User: A methionine on a helix of SpoIVB peptidase lies amid the site this nanobody is modelled against.

The target is: MASDGEVHTGKAVILSNIDGDETKEYEIEILKLMPDARDGRDMLIRITDAGLLAKTGGIVQGMSGSPILQNGKIVGAVTHVLVNNPAEGYGILISNMLDEVLPNVTENAS

The starting nanobody is: QVQLVETGGGLVQPGGSLRLSCTASGFTVGINVMTWYRQAPGKQRELVAVIIPLIDKTNYTDSVRGRFTISRDNTKNMVYLQMNSLKPEDTAVYYCNVFFDDSWGQGTQVTVSS

Computed backbone of the complex, before any changes:
Amino acid sequence: MASDGEVHTGKAVILSNIDGDETKEYEIEILKLMPDARDGRDMLIRITDAGLLAKTGGIVQGMSGSPILQNGKIVGAVTHVLVNNPAEGYGILISNMLDEVLPNVTENAS
Amino acid sequence: QVQLVETGGGLVQPGGSLRLSCTASGFTVGINVMTWYRQAPGKQRELVAVIIPLIDKTNYTDSVRGRFTISRDNTKNMVYLQMNSLKPEDTAVYYCNVFFDDSWGQGTQVTVSS
């Protein structure tokens, strides 16, 4: 949907069904773009939705993989939430999900 | 609670096919970005395939591109991995997951051996 040049900092939404069975849009802000990160941290995002902040304090762990939309186009997906700062988290750009080289999950090699 | 159960693995000869299934609960397959991973003995878990349901787009790691197909069935809340032209190097435990989630099921063993 969105190319790298169409994604910018500023207002966006995440699409999630974490509050019941219905899919809802929650307001966020893209604070920073880091398109060369290669670890799924291409965007720093902040929850600005007052209802979600009041209910959860921010991003909860069940929101991984939730689509991020800007100007009616999918721009990425939520990848990681910050436990110590629950109003902020990371997202991956859609272009990096569709790149020929997929990012790896980093875990212990034991 | 998010739960993912993988099935469909088995022993198959090189050149054979298998279809893996992933049953999801605690979220809706039609929204979240879904993935398949695999972990071969002595190796790190690697991302194999991704599906972005809202735009119906998929991507694959190079070693499986053209041979594997990720798909979904929203009415059953299931994700599939169709694996064709299987090779011995595809031998691994296969896991489905929500993209970058840290909760894992038990996986399903795929063994490709002559």
């Amino acid at each position: 949907m969105a190319s790298d040049g169409e994604v910018h900092t500023g207002k966006a939404v995440i699409l999630s069904n974490i509050d019941g069975d219905e899919t809802k849009e929650y307001e966020i802000e893209i604070l920073k773009l880091m398109p060369d990160a290669r670890d799924g941290r291409d965007m720093l995002i902040r929850i600005t939705d007052a209802g979600l902040l009041a209910k959860t304090g921010g991003i909860v762990q069940g929101m991984s993989g939730s689509p991020i939309l800007q100007n009616g186009k999918i721009v990425g997906a939520v990848t990681h939430v910050l436990v110590n700062n629950p109003a902020e988290g990371y997202g991956i750009l859609i272009s990096n999900m569709l790149d020929e080289v997929l990012p790896n999950v980093t875990e212990n090699a034991s | 609670q998010v739960q993912l159960v993988e099935t469909g693995g088995g022993l198959v000869q090189p050149g054979g096919s298998l279809r893996l299934s992933c049953t999801a609960s605690g979220f809706t397959v039609g929204i979240n970005v879904m993935t398949w991973y695999r972990q071969a003995p002595g190796k790190q878990r690697e991302l194999v395939a991704v599906i972005i349901p809202l735009i119906d787009k998929t991507n694959y790691t190079d070693s499986v591109r053209g041979r594997f197909t990720i798909s979904r069935d929203n009415t059953k809340n299931m994700v599939y991995l169709q694996m064709n032209s299987l090779k011995p190097e595809d031998t691994a435990v296969y896991y489905c997951n929500v993209f970058f989630d840290d909760s894992w099921g038990q996986g399903t063993q795929v063994t490709v051996s002559s």

How should I read the candidates?

Reply: Structures and outcomes alike are computed here, with nothing measured. Each candidate changes the working design, the best nanobody so far, and is compared with it. Numbering is sequential rather than by an antibody scheme.

User: How does p.Val33Arg look for binding?

Reply: Very poor; predicted binding deteriorates sharply. In CDR1, Val33 makes a backbone hydrogen bond with target Gly65 and rests against that methionine, Met97. Arginine yields no reliable pose, probably because a long, charged side chain cannot fit this close, nonpolar spot.

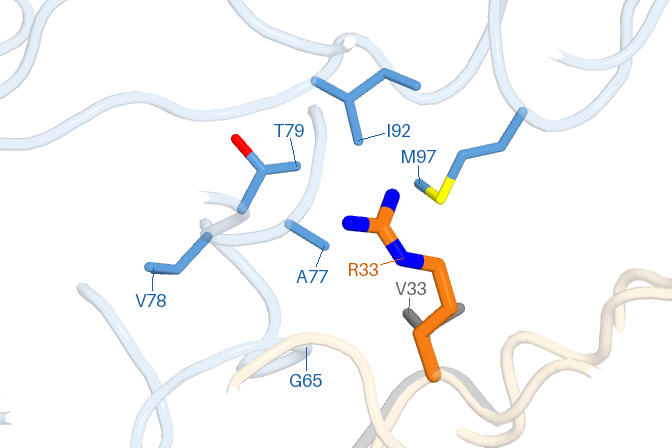
p.Val33Arg is overlaid on the earlier pose, old side chain gray and new orange, with target Gly65, Ala77 and Met97 in blue. Only one of the repeated predictions is pictured each time, with dashes for its possible hydrogen bonds; some don't hold up in repeat predictions, and the text doesn't count them.

User: Is binding lost with p.Leu54Met and p.Ile55Leu?

Reply: Yes, predicted binding declines. In CDR2, Leu54 contacts target Leu15 and Pro67, while Ile55 meets target Met1, Ile74 and Ile94. The replacements stay hydrophobic, yet placement becomes uncertain, suggesting that shape matters at one or both positions.

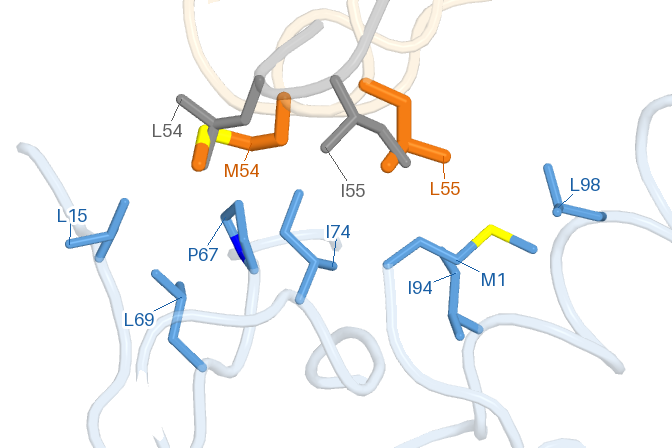
p.Leu54Met and p.Ile55Leu appear with target Leu15, Pro67, Ile74 and Ile94.

User: Which direction does affinity move with p.Phe27Leu and p.Asp101Asn?

Reply: Downward, in the prediction. CDR1's Phe27 only grazes target Asn17, as CDR3's Asp101 does target Gln61 and Ser64. Such light contacts don't explain the decline, and the candidate has no dependable pose.

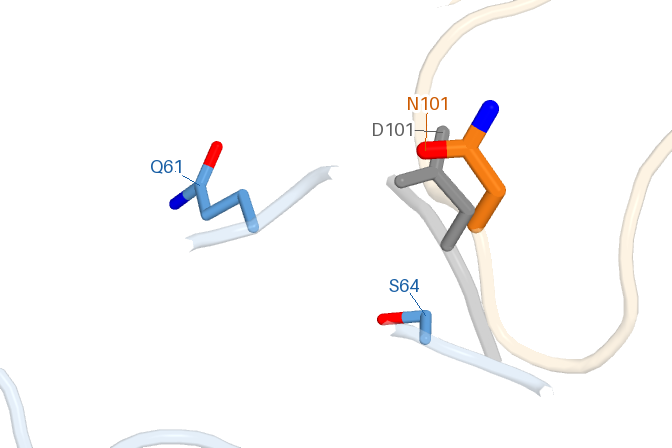
p.Asp101Asn is shown beside target Gln61 and Ser64.

User: Do p.Phe27Gln and p.Thr28His cost us anything in binding?

Reply: Yes, modelled binding weakens. Thr28 hydrogen-bonds to target Asn17, which Phe27 brushes. The new arrangement is unclear, but losing either that bond or the phenyl ring could be responsible.

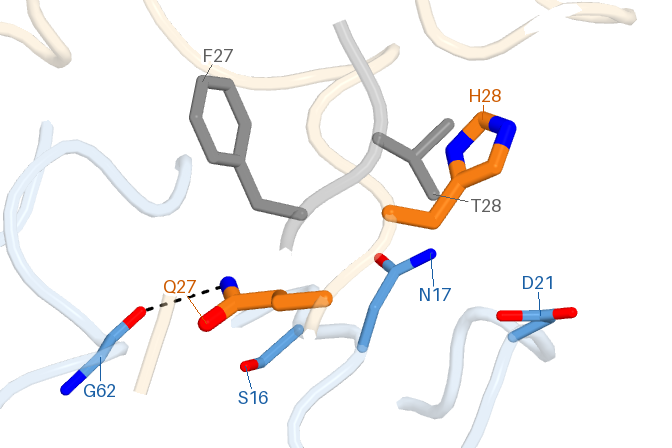
p.Phe27Gln and p.Thr28His appear with target Ser16, Asn17 and Gly62.

User: How do p.Ile31Leu and p.Ile52Glu look?

Reply: Poor; computed binding falls. CDR1's Ile31 touches target Leu15, Asn17, Thr23 and Pro67, and CDR2's Ile52 lies on the target's helical Ile94, Met97 and Leu98. No convincing pose emerges. A charge on that greasy helix is a plausible cause, though the changes aren't separated.

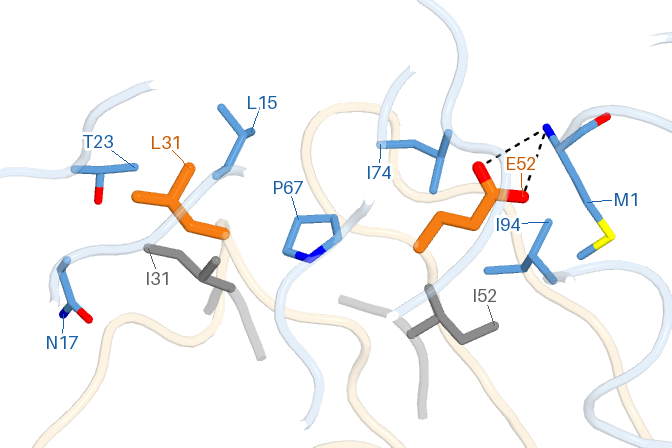
p.Ile31Leu and p.Ile52Glu are drawn with target Leu15, Pro67 and Ile94.

User: Is binding lost with p.Thr58Trp and p.Asp101Tyr?

Reply: No, it's predicted to be roughly preserved. Position 58 in CDR2 hardly reaches target Leu98 with either side chain. Tyr101 sits more fully against target Gln61 and Ser64, and Phe27 gains target Gly62, while Ile31 loses target Asn17. With no clear benefit, neither change is kept.

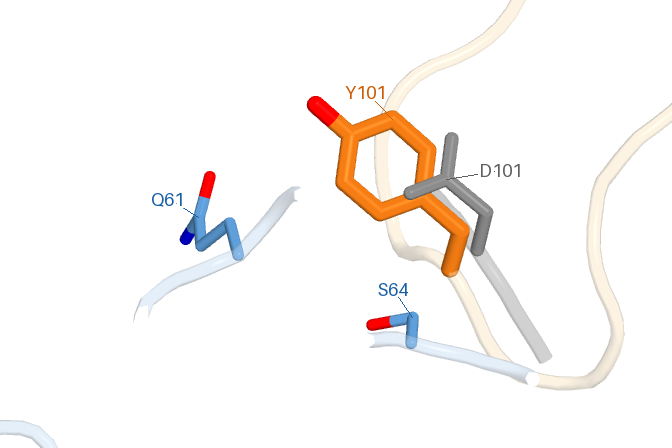
p.Asp101Tyr is shown beside target Gln61 and Ser64.

User: Which way does affinity move with p.Asn32Gln and p.Val98Thr?

Reply: Upward, by prediction, and both enter the working design. In CDR1, the longer Gln32 retains asparagine's hydrogen bond to the target's Ser64 backbone and also bonds to that of Gly62. In CDR3, Thr98 adds hydrogen bonds to target Ser64, where valine only packed. Phe99's backbone also bonds to that serine, though Ile31 trades several contacts for target Ser16. Satisfying this loop's polar groups probably helps, but neither change can take sole credit.

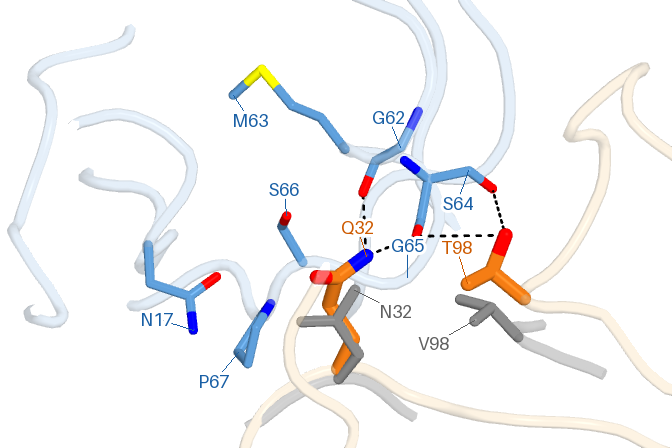
p.Asn32Gln and p.Val98Thr appear with target Gly62, Ser64 and Gly65.

User: Do p.Ile31Phe and p.Leu54Ser cost us anything?

Reply: Yes, a great deal of predicted binding. Ile31 now rests on target Ser16, and Leu54 on target Pro67. The candidate cannot be placed reliably; the ring may crowd its neighbours, or serine may leave the proline uncovered.

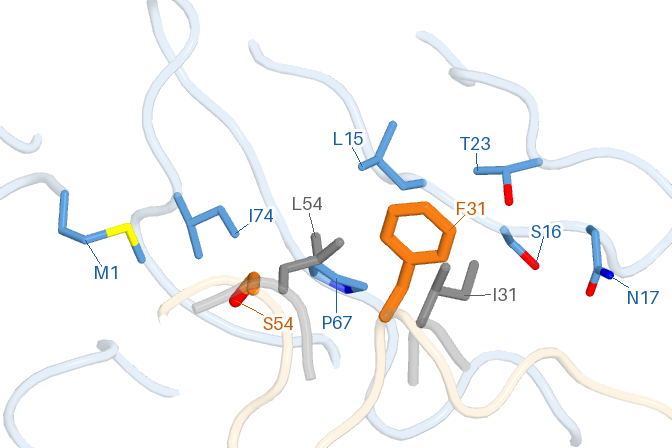
p.Ile31Phe and p.Leu54Ser are drawn with target Leu15, Ser16 and Pro67.

User: How does p.Val33Glu look for binding?

Reply: Very poor; expected binding drops steeply. Val33 fits against target Gly65, Ala77 and Met97. Glutamate, like arginine, leaves the pose unresolved, suggesting that extra length with either charge is unwelcome here.

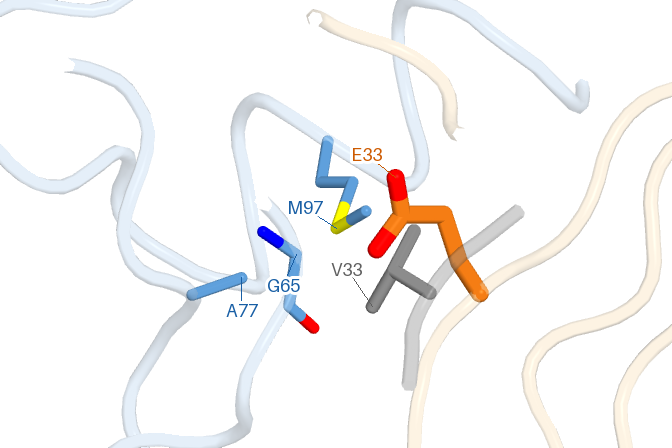
p.Val33Glu is shown with target Gly65, Ala77 and Met97.

User: Is binding lost with p.Thr28Val and p.Ser103Ile?

Reply: Yes, modelled binding declines. Thr28 hydrogen-bonds to target Asn17, and CDR3's Ser103 to target Gln61. Both replacements still touch those partners but lose the bonds, so the target's amides seem better served by hydroxyls.

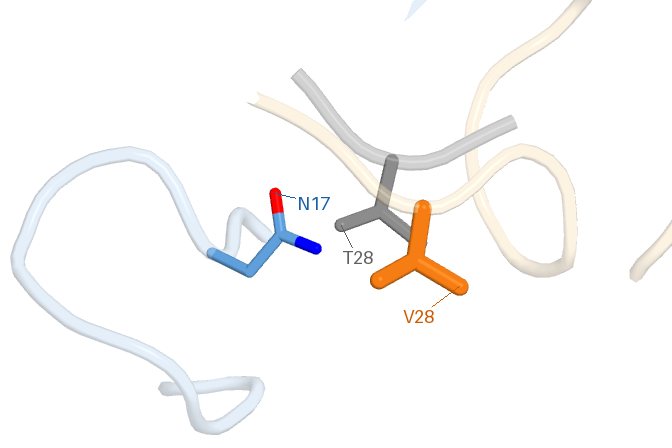
p.Thr28Val appears beside target Asn17.

User: Which direction does affinity move with p.Asn59Asp?

Reply: Far downward, as computed. CDR2's Asn59 hydrogen-bonds to the backbone of target Met97 and Asp99 and leans on target Leu98 and Leu102. Aspartate gives no trustworthy pose. Despite its similar shape, it cannot donate side-chain hydrogen bonds, and target Asp99 and Glu100 may repel it.

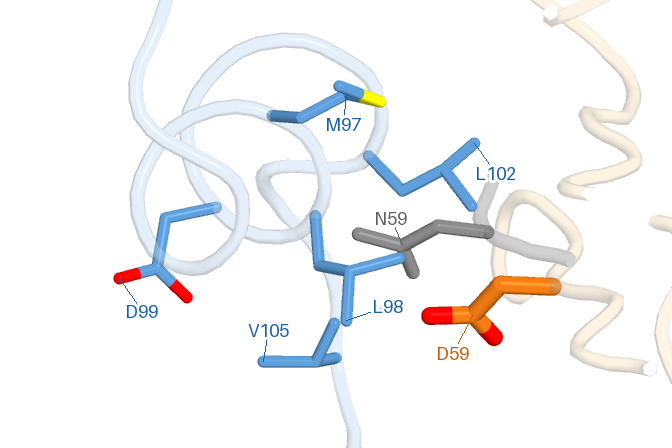
p.Asn59Asp is drawn with target Met97, Leu98, Asp99 and Leu102.

User: Do p.Val33Asp and p.Ile52Leu cost us binding?

Reply: Yes, the predicted loss is large. Val33 and Ile52 both contact target Met97, and their replacements have no settled placement. Charge at 33 may again be the trouble, although leucine's different branching could contribute.

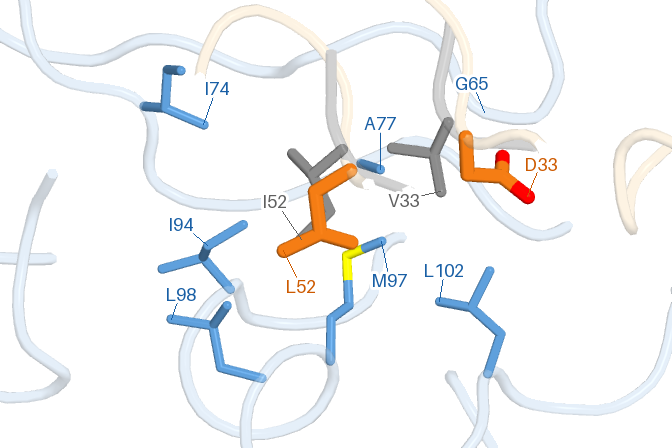
p.Val33Asp and p.Ile52Leu appear with target Gly65, Ile94 and Met97.

User: How do p.Val50Leu and p.Asp101Gly look?

Reply: Promising: predicted binding improves, and both join the working design. CDR2's Val50 scarcely reaches target Met97, whereas leucine settles against it. Asp101's hydrogen bond to the target's Gly62 backbone gives way to one from Gly101's backbone to target Ser64, though Thr98 loses a bond there. Ile31 also regains target Leu15 and Pro67. Fuller packing, a more pliable CDR3, or both may explain the gain.

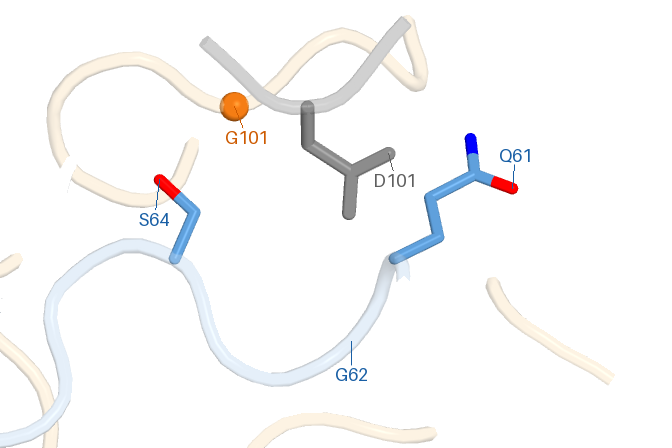
p.Asp101Gly is shown with target Gln61, Gly62 and Ser64.

User: Is binding lost with p.Ile52Thr and p.Thr98Asp?

Reply: Yes, computed binding falls heavily. Ile52 covers the target's hydrophobic helix, and Thr98 lies against target Ser64. The new pose is uncertain, but reduced helix coverage and a charge pressed against the loop are both plausible penalties.

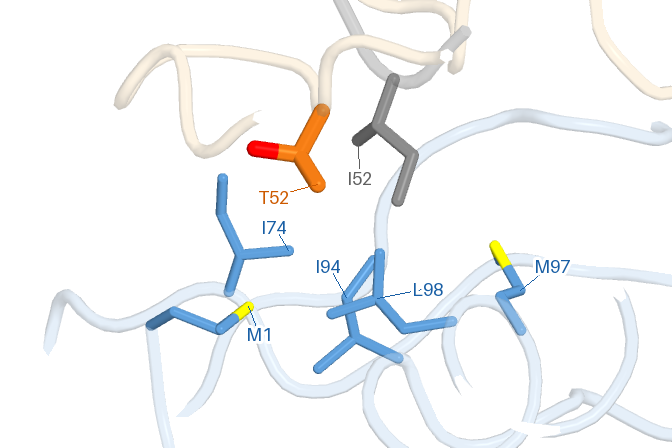
p.Ile52Thr appears with target Ile94, Met97 and Leu98.

User: Which way does affinity move with p.Phe99Val?

Reply: Upward, in the model, so the working design takes it. In CDR3, Val99 keeps the backbone bond to target Ser64 and the contacts with target Ile92 and Met97. It gives up target Pro103, which Phe100 picks up. The smaller side chain may let its neighbours seat better, though contacts are also lost elsewhere.

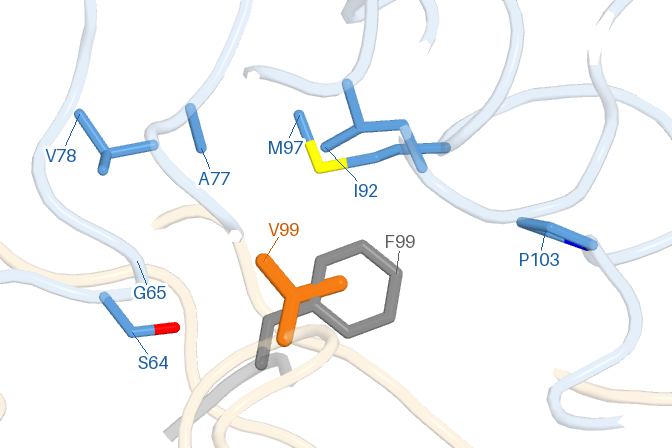
p.Phe99Val is drawn with target Ser64, Ile92, Met97 and Pro103.

User: Do p.Ile52Val and p.Phe100Leu cost us anything?

Reply: Yes, predicted binding is much weaker. Val52 only skims the helix that isoleucine covers. CDR3's Phe100 spans target Asp39, Gly40, Thr79, His80, Ile92, Pro103 and Val105; leucine keeps His80 and Val105 but shifts toward target Thr106 and Glu107. Both smaller side chains seem to underfill their sites.

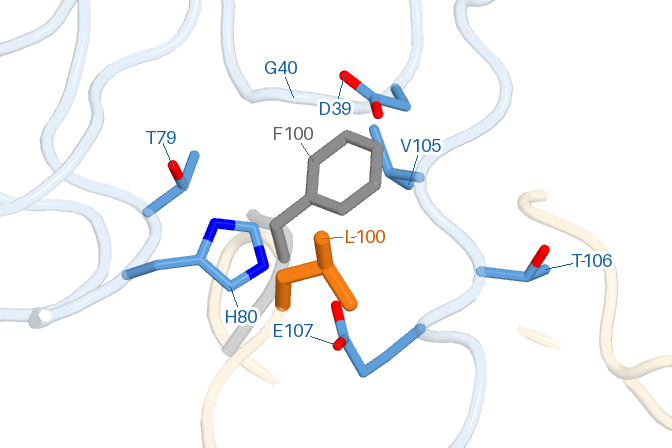
p.Phe100Leu appears with target Asp39, Thr79, His80 and Val105.

User: How do p.Val33Tyr and p.Leu54Trp look?

Reply: Very poor; modelled binding deteriorates greatly. Val33 nestles against target Ala77 and Met97, and Leu54 against target Leu15 and Pro67. No credible pose results. Either ring may be too bulky, and tyrosine could disrupt the backbone pairing with target Gly65.

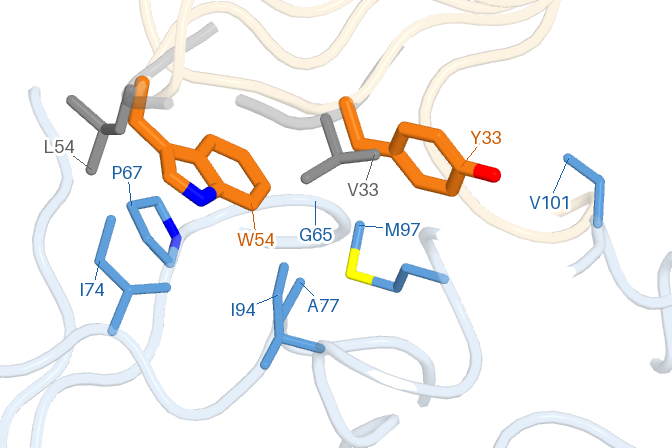
p.Val33Tyr and p.Leu54Trp are shown with target Gly65, Pro67, Ala77 and Met97.

User: Which design comes out best overall?

Reply: The one carrying p.Asn32Gln, p.Val50Leu, p.Val98Thr, p.Phe99Val and p.Asp101Gly. It is predicted to bind far better than the start, with a confidently modelled interface.

Its sequence is: QVQLVETGGGLVQPGGSLRLSCTASGFTVGIQVMTWYRQAPGKQRELVALIIPLIDKTNYTDSVRGRFTISRDNTKNMVYLQMNSLKPEDTAVYYCNTVFGDSWGQGTQVTVSS

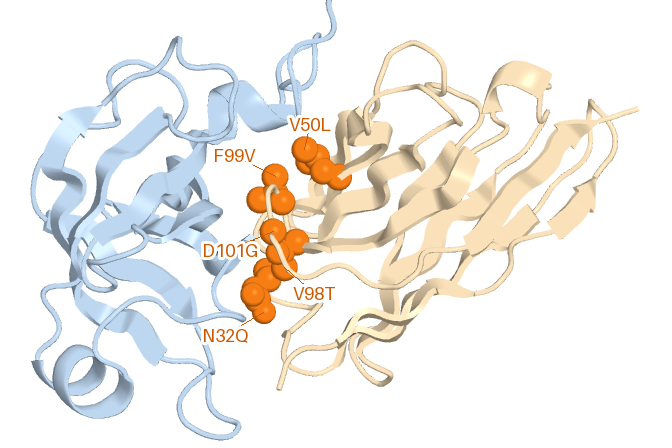
The whole final complex shows the target pale blue and the nanobody pale orange, with side chains that differ from the start as orange spheres.

User: What does this target want from a binder?

Reply: The predictions favor closely fitted aliphatic side chains around target Met97, supplied by nanobody Val33, Leu50, Ile52 and Val99. The nanobody's Ile31, Leu54 and Ile55 extend that hydrophobic surface, and Phe100 provides a broad aromatic contact.

They also favor neutral hydrogen-bonding groups: nanobody Gln32, Thr98 and Ser103 along the target stretch from Gln61 to Gly65, with glycine at 101 nearby, and Asn59 at the end of the target helix.

They argue most directly against long, charged side chains at nanobody position 33 and aspartate at 59. Paired changes suggest also avoiding rings at 33 or 54, smaller or polar residues at 52, a smaller one at 100, and removal of the hydroxyls at 28 and 103.